# Side-chain swaps in a minibinder against a RES domain-containing protein

The target was a RES domain-containing protein from Gammaproteobacteria.

Target sequence: MITAYRIVKKKWASNAFDGEGARLFGGRWNSRGQSCVYLAGSESLAILEILVHLDNAQQINHYTLFAVELDEKDIMLLDKDALPHNWQEDPAPADTADVGDEWLNSQVSLALCVPSSIVTRERNFLLNVEHPAFDNMMNTKLELEFSMDRRLLP

Starting binder sequence: DRREEIRDRLRKQLFRYMIRLIEESGLSPEQRRKLKEEIRRAMGGDFSAFVRFLRKIMAFLRRFVEERRR

The predicted pose of the binder on its target:
């Protein structure tokens, strides 16, 4: 089992795993219209993923943290030889979204393990919320007490 | 075609994933050998057909694991 983490605003806690954010706005590894959930491989990486998108300090006061357990048999790895050459670009390129879209459409695994563009030797995960194993994985979900340290903000 | 380039990269990743699942499945050595050969053959065909074949294998492996839990 591998523990993965997701930080969301407290007001969205009941919808943290519905895949709507990714579907509405897209992400590095999915196009708009594709439902999925992004997880970080560590709590610290989850914090960094939030921080790079914050506009101001007042945005971080009301977040909560979820942990889920992923069976390693449910995780497909995306190795370096499958990465588009531009996978780290900011803003995210269409190429990485296309990889994620094809994986989502394939339905071969619950989770895809991808590199983090922020900490490139660390891993994030995508969850296919439409995969048959999703509901069983959700039985492992825990909401944890979380408070962002103010010293992380300028 | 960019879509076909993405699918070609994914064929290799899908193959690696399936091989790992088969090796860890608890199937007999002969069953594992047969499934790997069938996946290798399907890998050379149309991508959508390859993916549909992989999903059938996934369903088989899932049922096999469930039956062993009894």
């Amino acid at each position: 089992m591998i523990t993965a983490y997701r930080i969301v605003k407290k007001k969205w806690a009941s919808n943290a795993f519905d895949g709507e954010g990714a579907r509405l706005f897209g992400g590095r590894w999915n196009s708009r219209g594709q439902s999925c959930v992004y997880l970080a491989g560590s709590e610290s990486l989850a914090i960094l993923e939030i921080l790079v998108h914050l506009d101001n300090a007042q945005q971080i006061n009301h977040y909560t943290l979820f942990a889920v357990e992923l069976d390693e048999k449910d995780i497909m790895l995306l190795d370096k030889d499958a990465l588009p050459h531009n996978w780290q670009e900011d803003p995210a390129p269409a190429d990485t979204a296309d990889v994620g879209d094809e994986w989502l459409n394939s339905q071969v695994s619950l989770a895809l393990c991808v590199p983090s563009s922020i900490v490139t030797r660390e891993r994030n995960f995508l969850l296919n919320v439409e995969h048959p194993a999703f509901d069983n994985m959700m039985n492992t979900k825990l909401e944890l007490e979380f408070s962002m340290d103010r010293r992380l903000l300028p | 075609d960019r879509r076909e380039e993405i699918r070609d990269r994914l064929r290799k990743q899908l193959f690696r994933y399936m091989i790992r699942l088969i090796e860890e499945s608890g199937l007999s050595p002969e069953q594992r050998r047969k499934l790997k050969e069938e996946i290798r053959r399907a890998m050379g065909g149309d991508f959508s057909a390859f993916v549909r074949f992989l999903r059938k294998i996934m369903a088989f492996l899932r049922r096999f694991v469930e039956e062993r839990r009894r």

All structures were modelled, and every statement about binding is a prediction drawn from those models rather than a measurement.

## Tyrosine 17 to serine

Taken on its own, swapping tyrosine 17 to serine appeared to disfavor predicted binding strongly. From the binder's first helix, Tyr17 had hydrogen-bonded to the backbone of target Lys73 and rested against Ile75, Met76 and Ser109. Serine reached only target Val108, and the binder shifted, suggesting that the large ring had helped seat it.

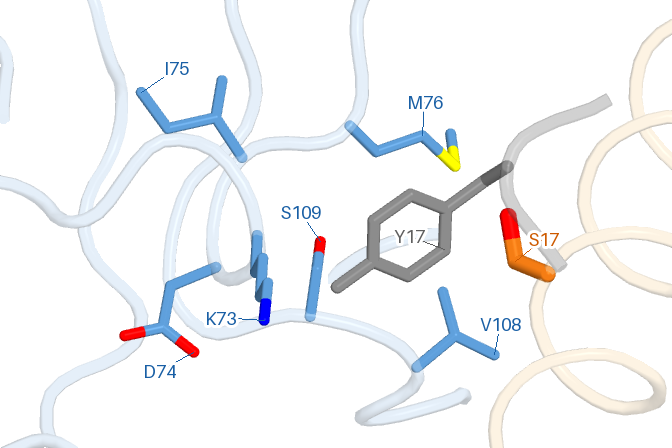
Tyrosine 17 to serine near target Lys73, Met76 and Val108, with the old side chain gray, the new one orange and target residues blue. Only one of the repeated predictions is pictured each time, with dashes for its possible hydrogen bonds; a bond that most other predictions lack is treated as absent in the text.

## Leucine 54 to proline and arginine 55 to histidine

Bearing leucine 54 to proline and arginine 55 to histidine, the binder was predicted to bind far less strongly. Its third helix lost both Leu54's contact with target Val108 and Arg55's hydrogen bonds to the backbone of target Asn105 and Ser106. Histidine only grazed Asn105, and the pose moved. Proline tends to disrupt helices, but the two swaps' effects could not be separated.

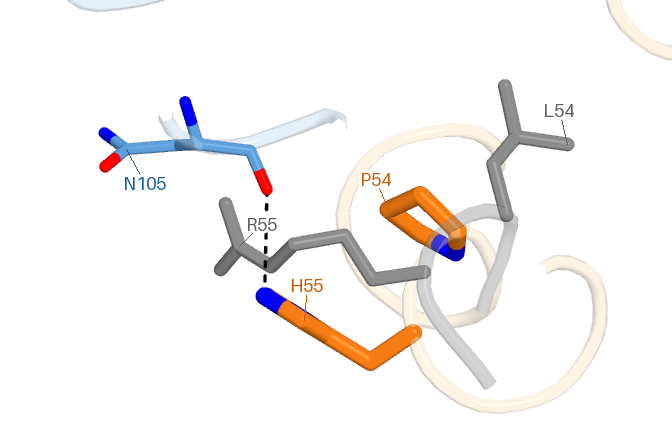
Leucine 54 to proline and arginine 55 to histidine near target Asn105, with the old binder laid onto the new pose.

## Isoleucine 6 to leucine and tyrosine 17 to arginine

Swapping isoleucine 6 to leucine and tyrosine 17 to arginine greatly impaired modelled binding. The binder shifted, and position 6 left target Asp98 and Val99 for Ala82 and Pro84. Arg17 kept the bond to the target's Lys73 backbone and added one to that of Val108, but lost Ile75. A flexible, charged chain may have replaced the ring poorly, although either swap could have been responsible.

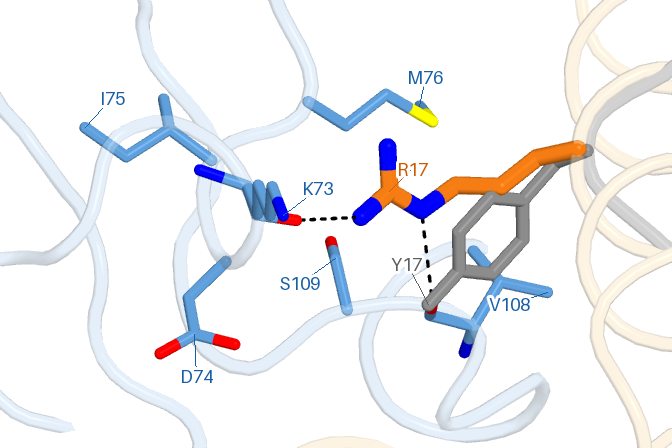
Tyrosine 17 to arginine near target Lys73, Met76 and Val108, with the old binder laid onto the new pose.

## Glycine 44 to lysine

The glycine 44 to lysine variant, set against the baseline, was predicted to be a roughly equivalent binder. Neither residue at this second-helix position made steady contact with the target. Binder Arg55 lost its bond to the backbone of target Asn105 at no apparent cost.

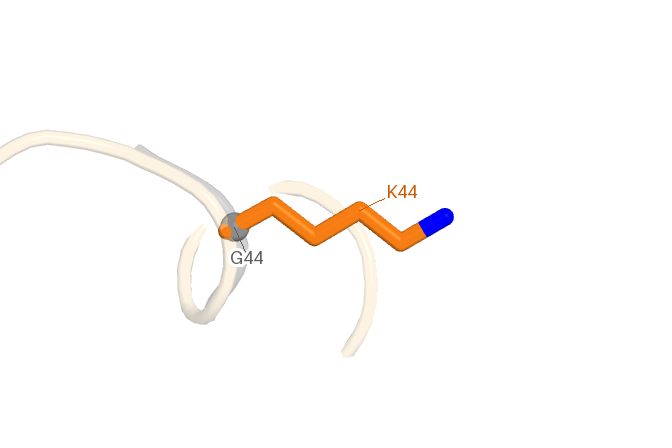
Glycine 44 to lysine, with no target residue close enough to be drawn.

## Isoleucine 6 to valine and arginine 62 to alanine

Isoleucine 6 to valine with arginine 62 to alanine was likely detrimental to predicted binding. Val6 kept the contacts with target Asp98 and Val99 and added Glu102, while Ala62 gave up a faint approach to target His131 and Ala133. These contacts did not clearly explain the decline.

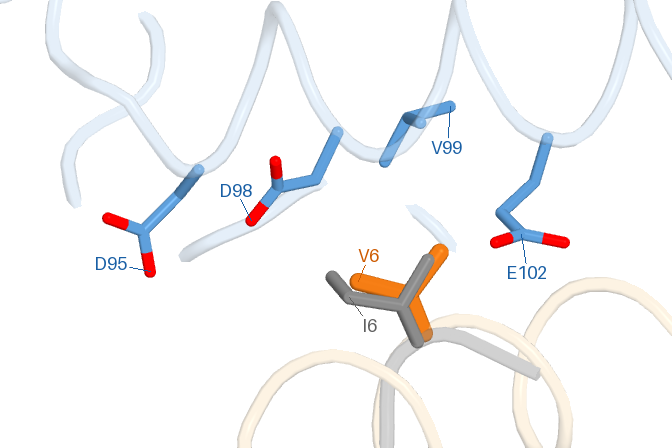
Isoleucine 6 to valine beside target Asp98, Val99 and Glu102.

## Glutamate 24 to aspartate

By itself, glutamate 24 to aspartate appeared neutral for computed binding. Binder Glu24 had only brushed target Lys73, so the shorter acid had little to lose by falling out of reach.

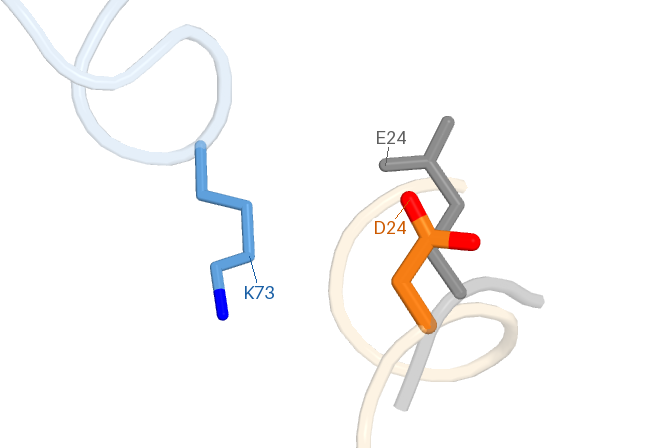
Glutamate 24 to aspartate near target Lys73.

## Valine 51 to asparagine

With valine 51 swapped to asparagine, the binder was expected to bind less strongly. Val51, in the third helix, had leaned against target Ser106, whereas asparagine hydrogen-bonded to target Glu102. Contacts along the binder's first helix also changed, with Arg7 no longer resting against Glu102. The new polar bond apparently did not repay the loss of a compact nonpolar contact.

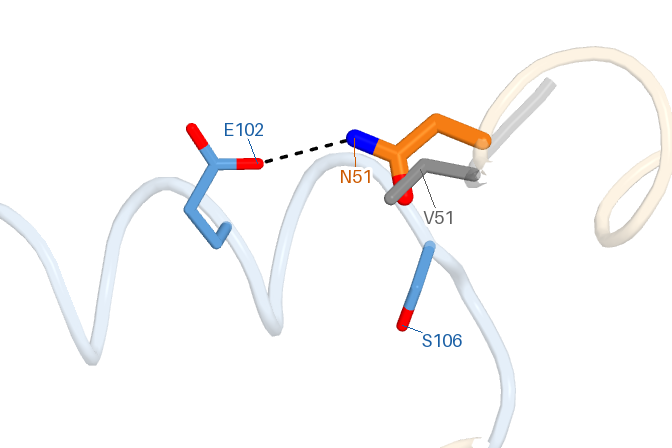
Valine 51 to asparagine near target Glu102 and Ser106, with the old binder laid onto the new pose.

## Arginine 55 to methionine

Swapping arginine 55 to methionine impaired predicted binding. Methionine lay against target Gln107 and Val108, but could not donate arginine's hydrogen bonds to the target backbone at Asn105 and Ser106. Binder Leu54 also lost Val108. Since the Asn105 bond had already proved dispensable, the Ser106 bond or the Leu54 contact probably mattered more.

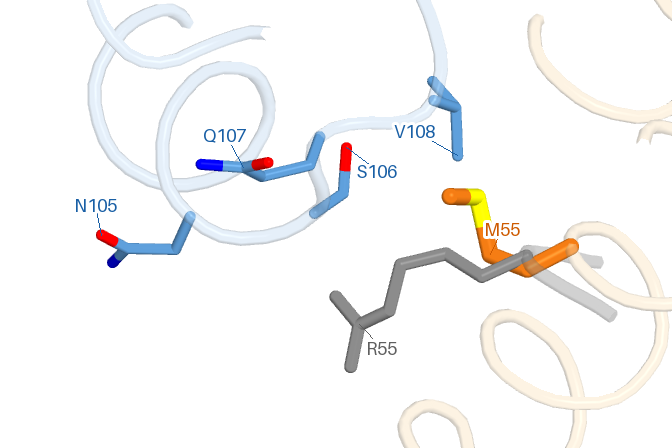
Arginine 55 to methionine beside target Asn105, Ser106, Gln107 and Val108.

## Leucine 10 to asparagine and arginine 20 to glutamate

The variant combining leucine 10 to asparagine and arginine 20 to glutamate was a far weaker predicted binder than the baseline. It could not be placed reliably on the target, so its contacts were unknown. Leu10 had rested against target Glu102, and Arg20 had bonded to the backbone of target Glu72 and Ile75. Glutamate cannot donate such bonds and asparagine offers little nonpolar surface, so either swap could have contributed.

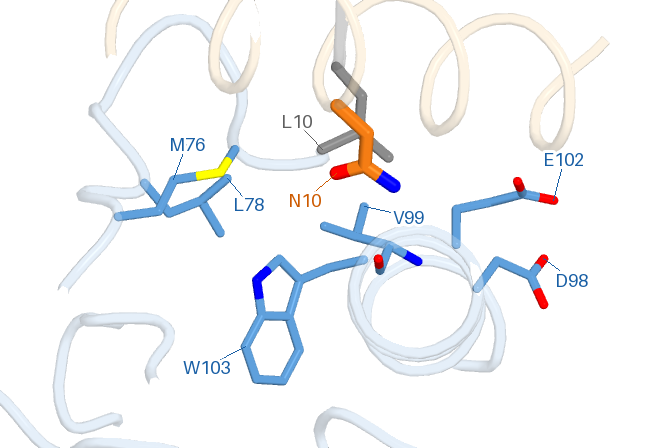
Leucine 10 to asparagine near target Val99, Glu102 and Trp103, with the variant laid onto the earlier design's pose.

## Glutamine 13 to asparagine

Relative to the baseline, glutamine 13 to asparagine was likely beneficial for predicted binding. Gln13 had touched target Asp79 and Ala82, hydrogen-bonding to Asp81 and the Asp79 backbone. Asn13 gave up Asp81 but added bonds to the target's Leu77 backbone and Asp79 side chain, along with a contact to Met76. The shorter amide seemed better matched to this stretch of strand and loop. This variant became the baseline.

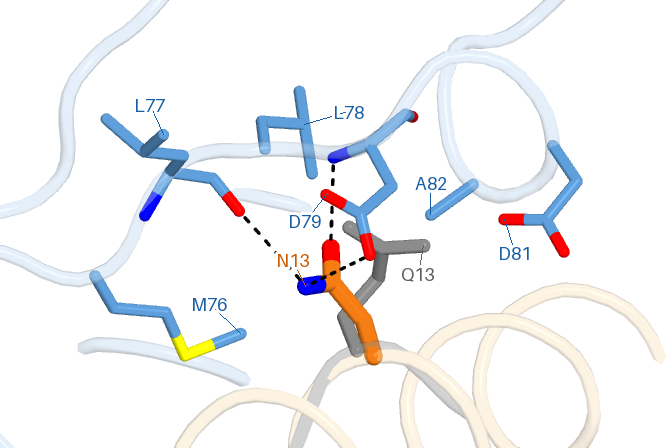
Glutamine 13 to asparagine beside target Met76, Leu77, Asp79 and Asp81.

## Leucine 14 to phenylalanine and arginine 16 to tyrosine

Taken together, leucine 14 to phenylalanine and arginine 16 to tyrosine appeared neutral for modelled binding. Phe14 kept leucine's contacts with target Met76 and Val108 and extended to Trp103 and Ser106. Tyr16 forfeited arginine's salt bridges to target Asp79 and Asp81. A gain may have offset a loss, or both effects may have been small. Neither swap was carried forward.

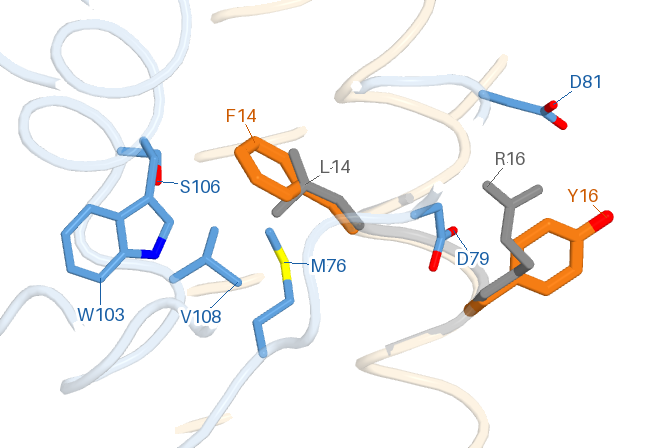
Leucine 14 to phenylalanine and arginine 16 to tyrosine near target Met76, Asp79, Asp81 and Val108.

## Arginine 20 to lysine and leucine 54 to methionine

Carrying arginine 20 to lysine and leucine 54 to methionine, the binder was computed to bind less strongly. Met54 preserved the contact with target Val108, although binder Tyr17 lost its own. Lys20 kept the positive charge but not the bonds to the target backbone at Glu72 and Ile75. This suggested a need for arginine's reach and branched tip, though the swap was not tested alone.

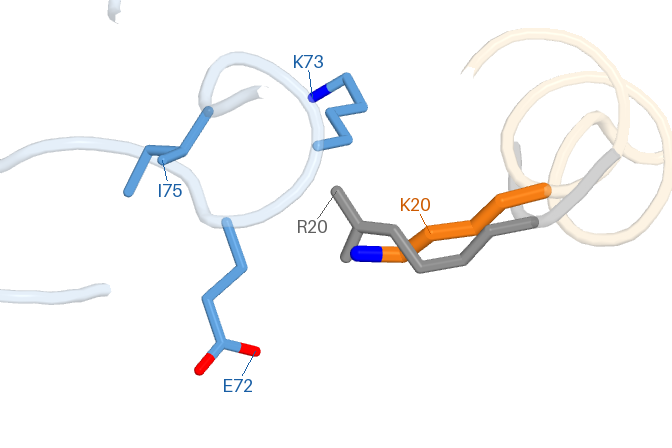
Arginine 20 to lysine near target Glu72, Lys73 and Ile75.

## Leucine 10 to valine and glutamate 24 to asparagine

Swapping leucine 10 to valine and glutamate 24 to asparagine weakened predicted binding. Val10 still met target Glu102 and added Val99, but binder Arg3 lost its salt bridge to Glu102. Asn24 lost a marginal contact with target Lys73, as aspartate had done harmlessly. Valine, smaller and less suited to helices than leucine, was thus the likelier but unproven cause.

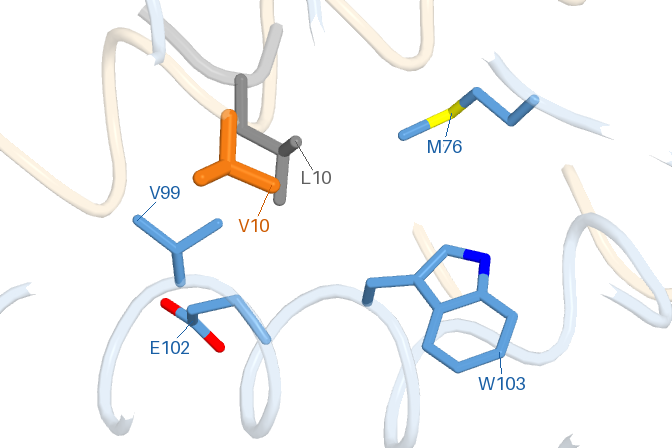
Leucine 10 to valine beside target Met76, Val99, Glu102 and Trp103.

## Arginine 2 to lysine

Set against the baseline, the arginine 2 to lysine variant was a comparable predicted binder. Binder Arg2 had formed salt bridges with target Asp95 and Asp98, and lysine retained the one to Asp95. Either positive residue seemed adequate beside this acidic helix.

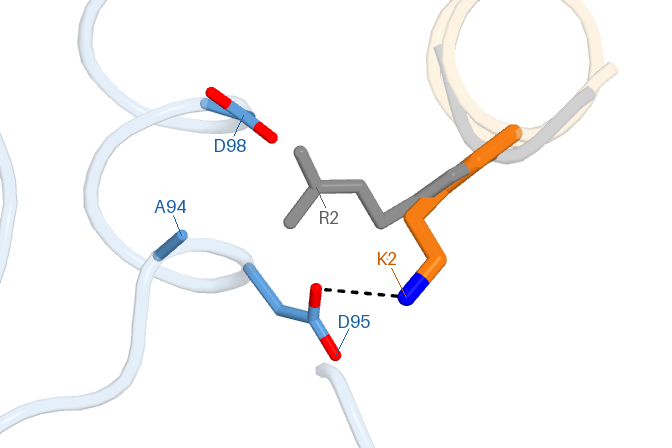
Arginine 2 to lysine near target Asp95 and Asp98.

## Asparagine 13 to tyrosine and glutamate 24 to aspartate

Asparagine 13 to tyrosine with glutamate 24 to aspartate was predicted to be highly detrimental to binding. Tyr13 found new backbone bonds at target Ala82 and Leu83, but lost those to the Leu77 backbone and Asp79 side chain. Binder Tyr17 and Leu54 both left target Val108. Because the position 24 swap had earlier been neutral alone, the bulky ring was probably the cause.

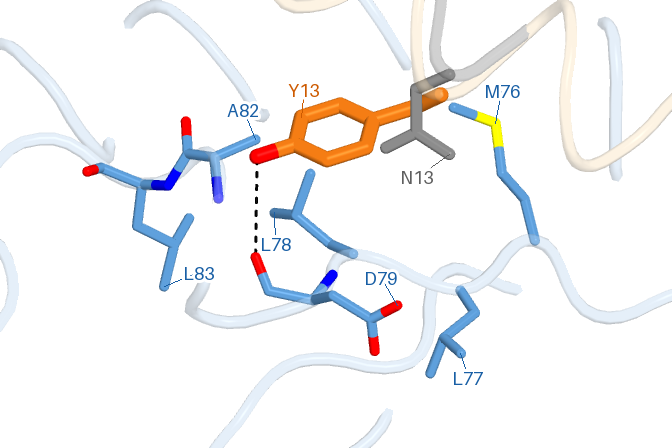
Asparagine 13 to tyrosine beside target Leu77, Asp79, Ala82 and Leu83.

## Arginine 16 to lysine

On its own, arginine 16 to lysine appeared to leave computed binding about unchanged. Lys16 still lay against target Asp79 and formed a salt bridge with it. The bridge to target Asp81 disappeared and was apparently expendable.

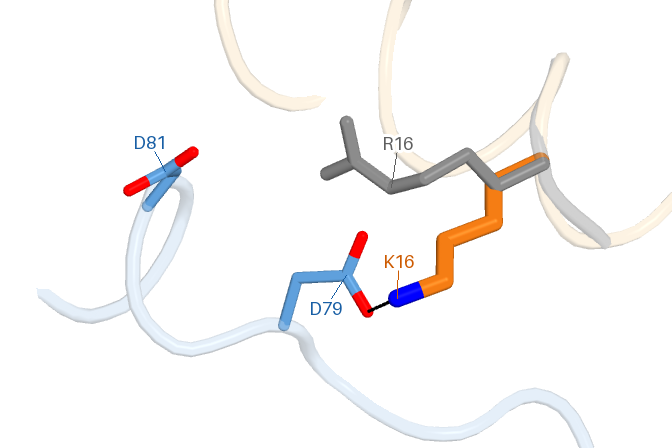
Arginine 16 to lysine near target Asp79 and Asp81.

## Leucine 14 to phenylalanine and methionine 58 to leucine

Bearing leucine 14 to phenylalanine and methionine 58 to leucine, the binder was predicted to bind more strongly. Phe14 added target Ser106 to its contacts with Met76 and Val108, while Leu58 settled against Val108, which methionine had only skimmed. Together they plausibly enclosed this nonpolar patch better from the binder's first and third helices, although neither swap was isolated. Both entered the baseline.

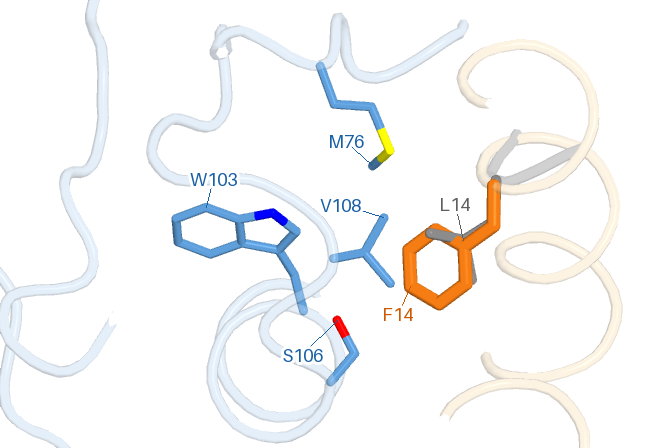
Leucine 14 to phenylalanine beside target Met76, Trp103, Ser106 and Val108.

## Methionine 18 to valine and arginine 69 to alanine

Swapping methionine 18 to valine and arginine 69 to alanine did not appreciably move predicted binding. Neither position engaged the target steadily before or after, and although binder Leu10 gained a contact with target Val99, the baseline was retained.

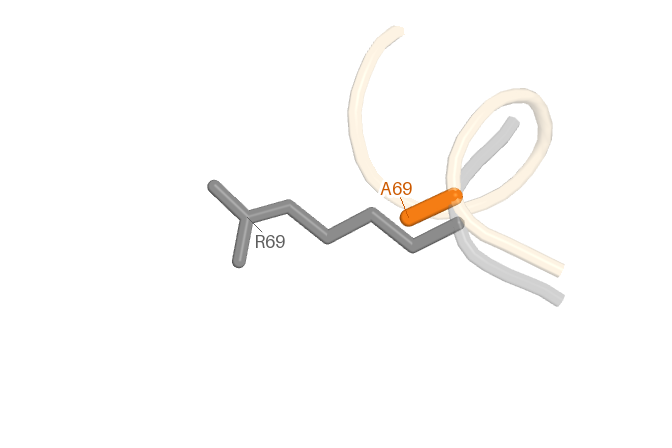
Arginine 69 to alanine, with no target residue close enough to be drawn.

## The resulting design and the target's preferences

The best design carried glutamine 13 to asparagine, leucine 14 to phenylalanine and methionine 58 to leucine. It was predicted to bind far better than the starting design, with a confidently modelled interface.

Final binder sequence: DRREEIRDRLRKNFFRYMIRLIEESGLSPEQRRKLKEEIRRAMGGDFSAFVRFLRKILAFLRRFVEERRR

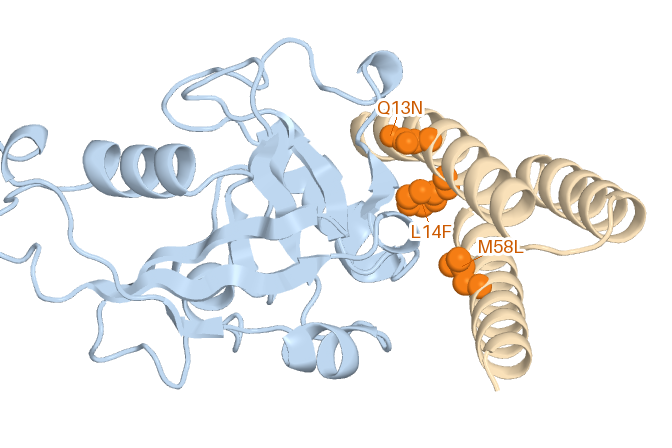
The final complex, with the target pale blue, the binder pale orange and side chains that differ from the start as orange spheres.

The predictions favored an interface carried by the binder's first helix and supported by its third. Target Met76, Ser106 and Val108 were best served by nonpolar or aromatic binder residues: Tyr17, Val51 and the Phe14 and Leu58 pair. The target's exposed backbone suited donors of particular lengths, with a short amide at binder position 13 and arginine at 55 and probably 20. Ile6 and Leu10 seemed worth keeping against the target helix bearing Val99 and Glu102, though they were changed only alongside other positions. Positive residues complemented the target's acids, and lysine served as well as arginine at binder positions 2 and 16.

The predictions argued against serine at binder position 17, asparagine at 51 and methionine at 55. On evidence from paired swaps, they also discouraged a bulky ring at 13, an acid at 20 and proline at 54. New contacts often failed to help when they displaced existing ones, so the predictions favored refining the fit while preserving the binder's pose.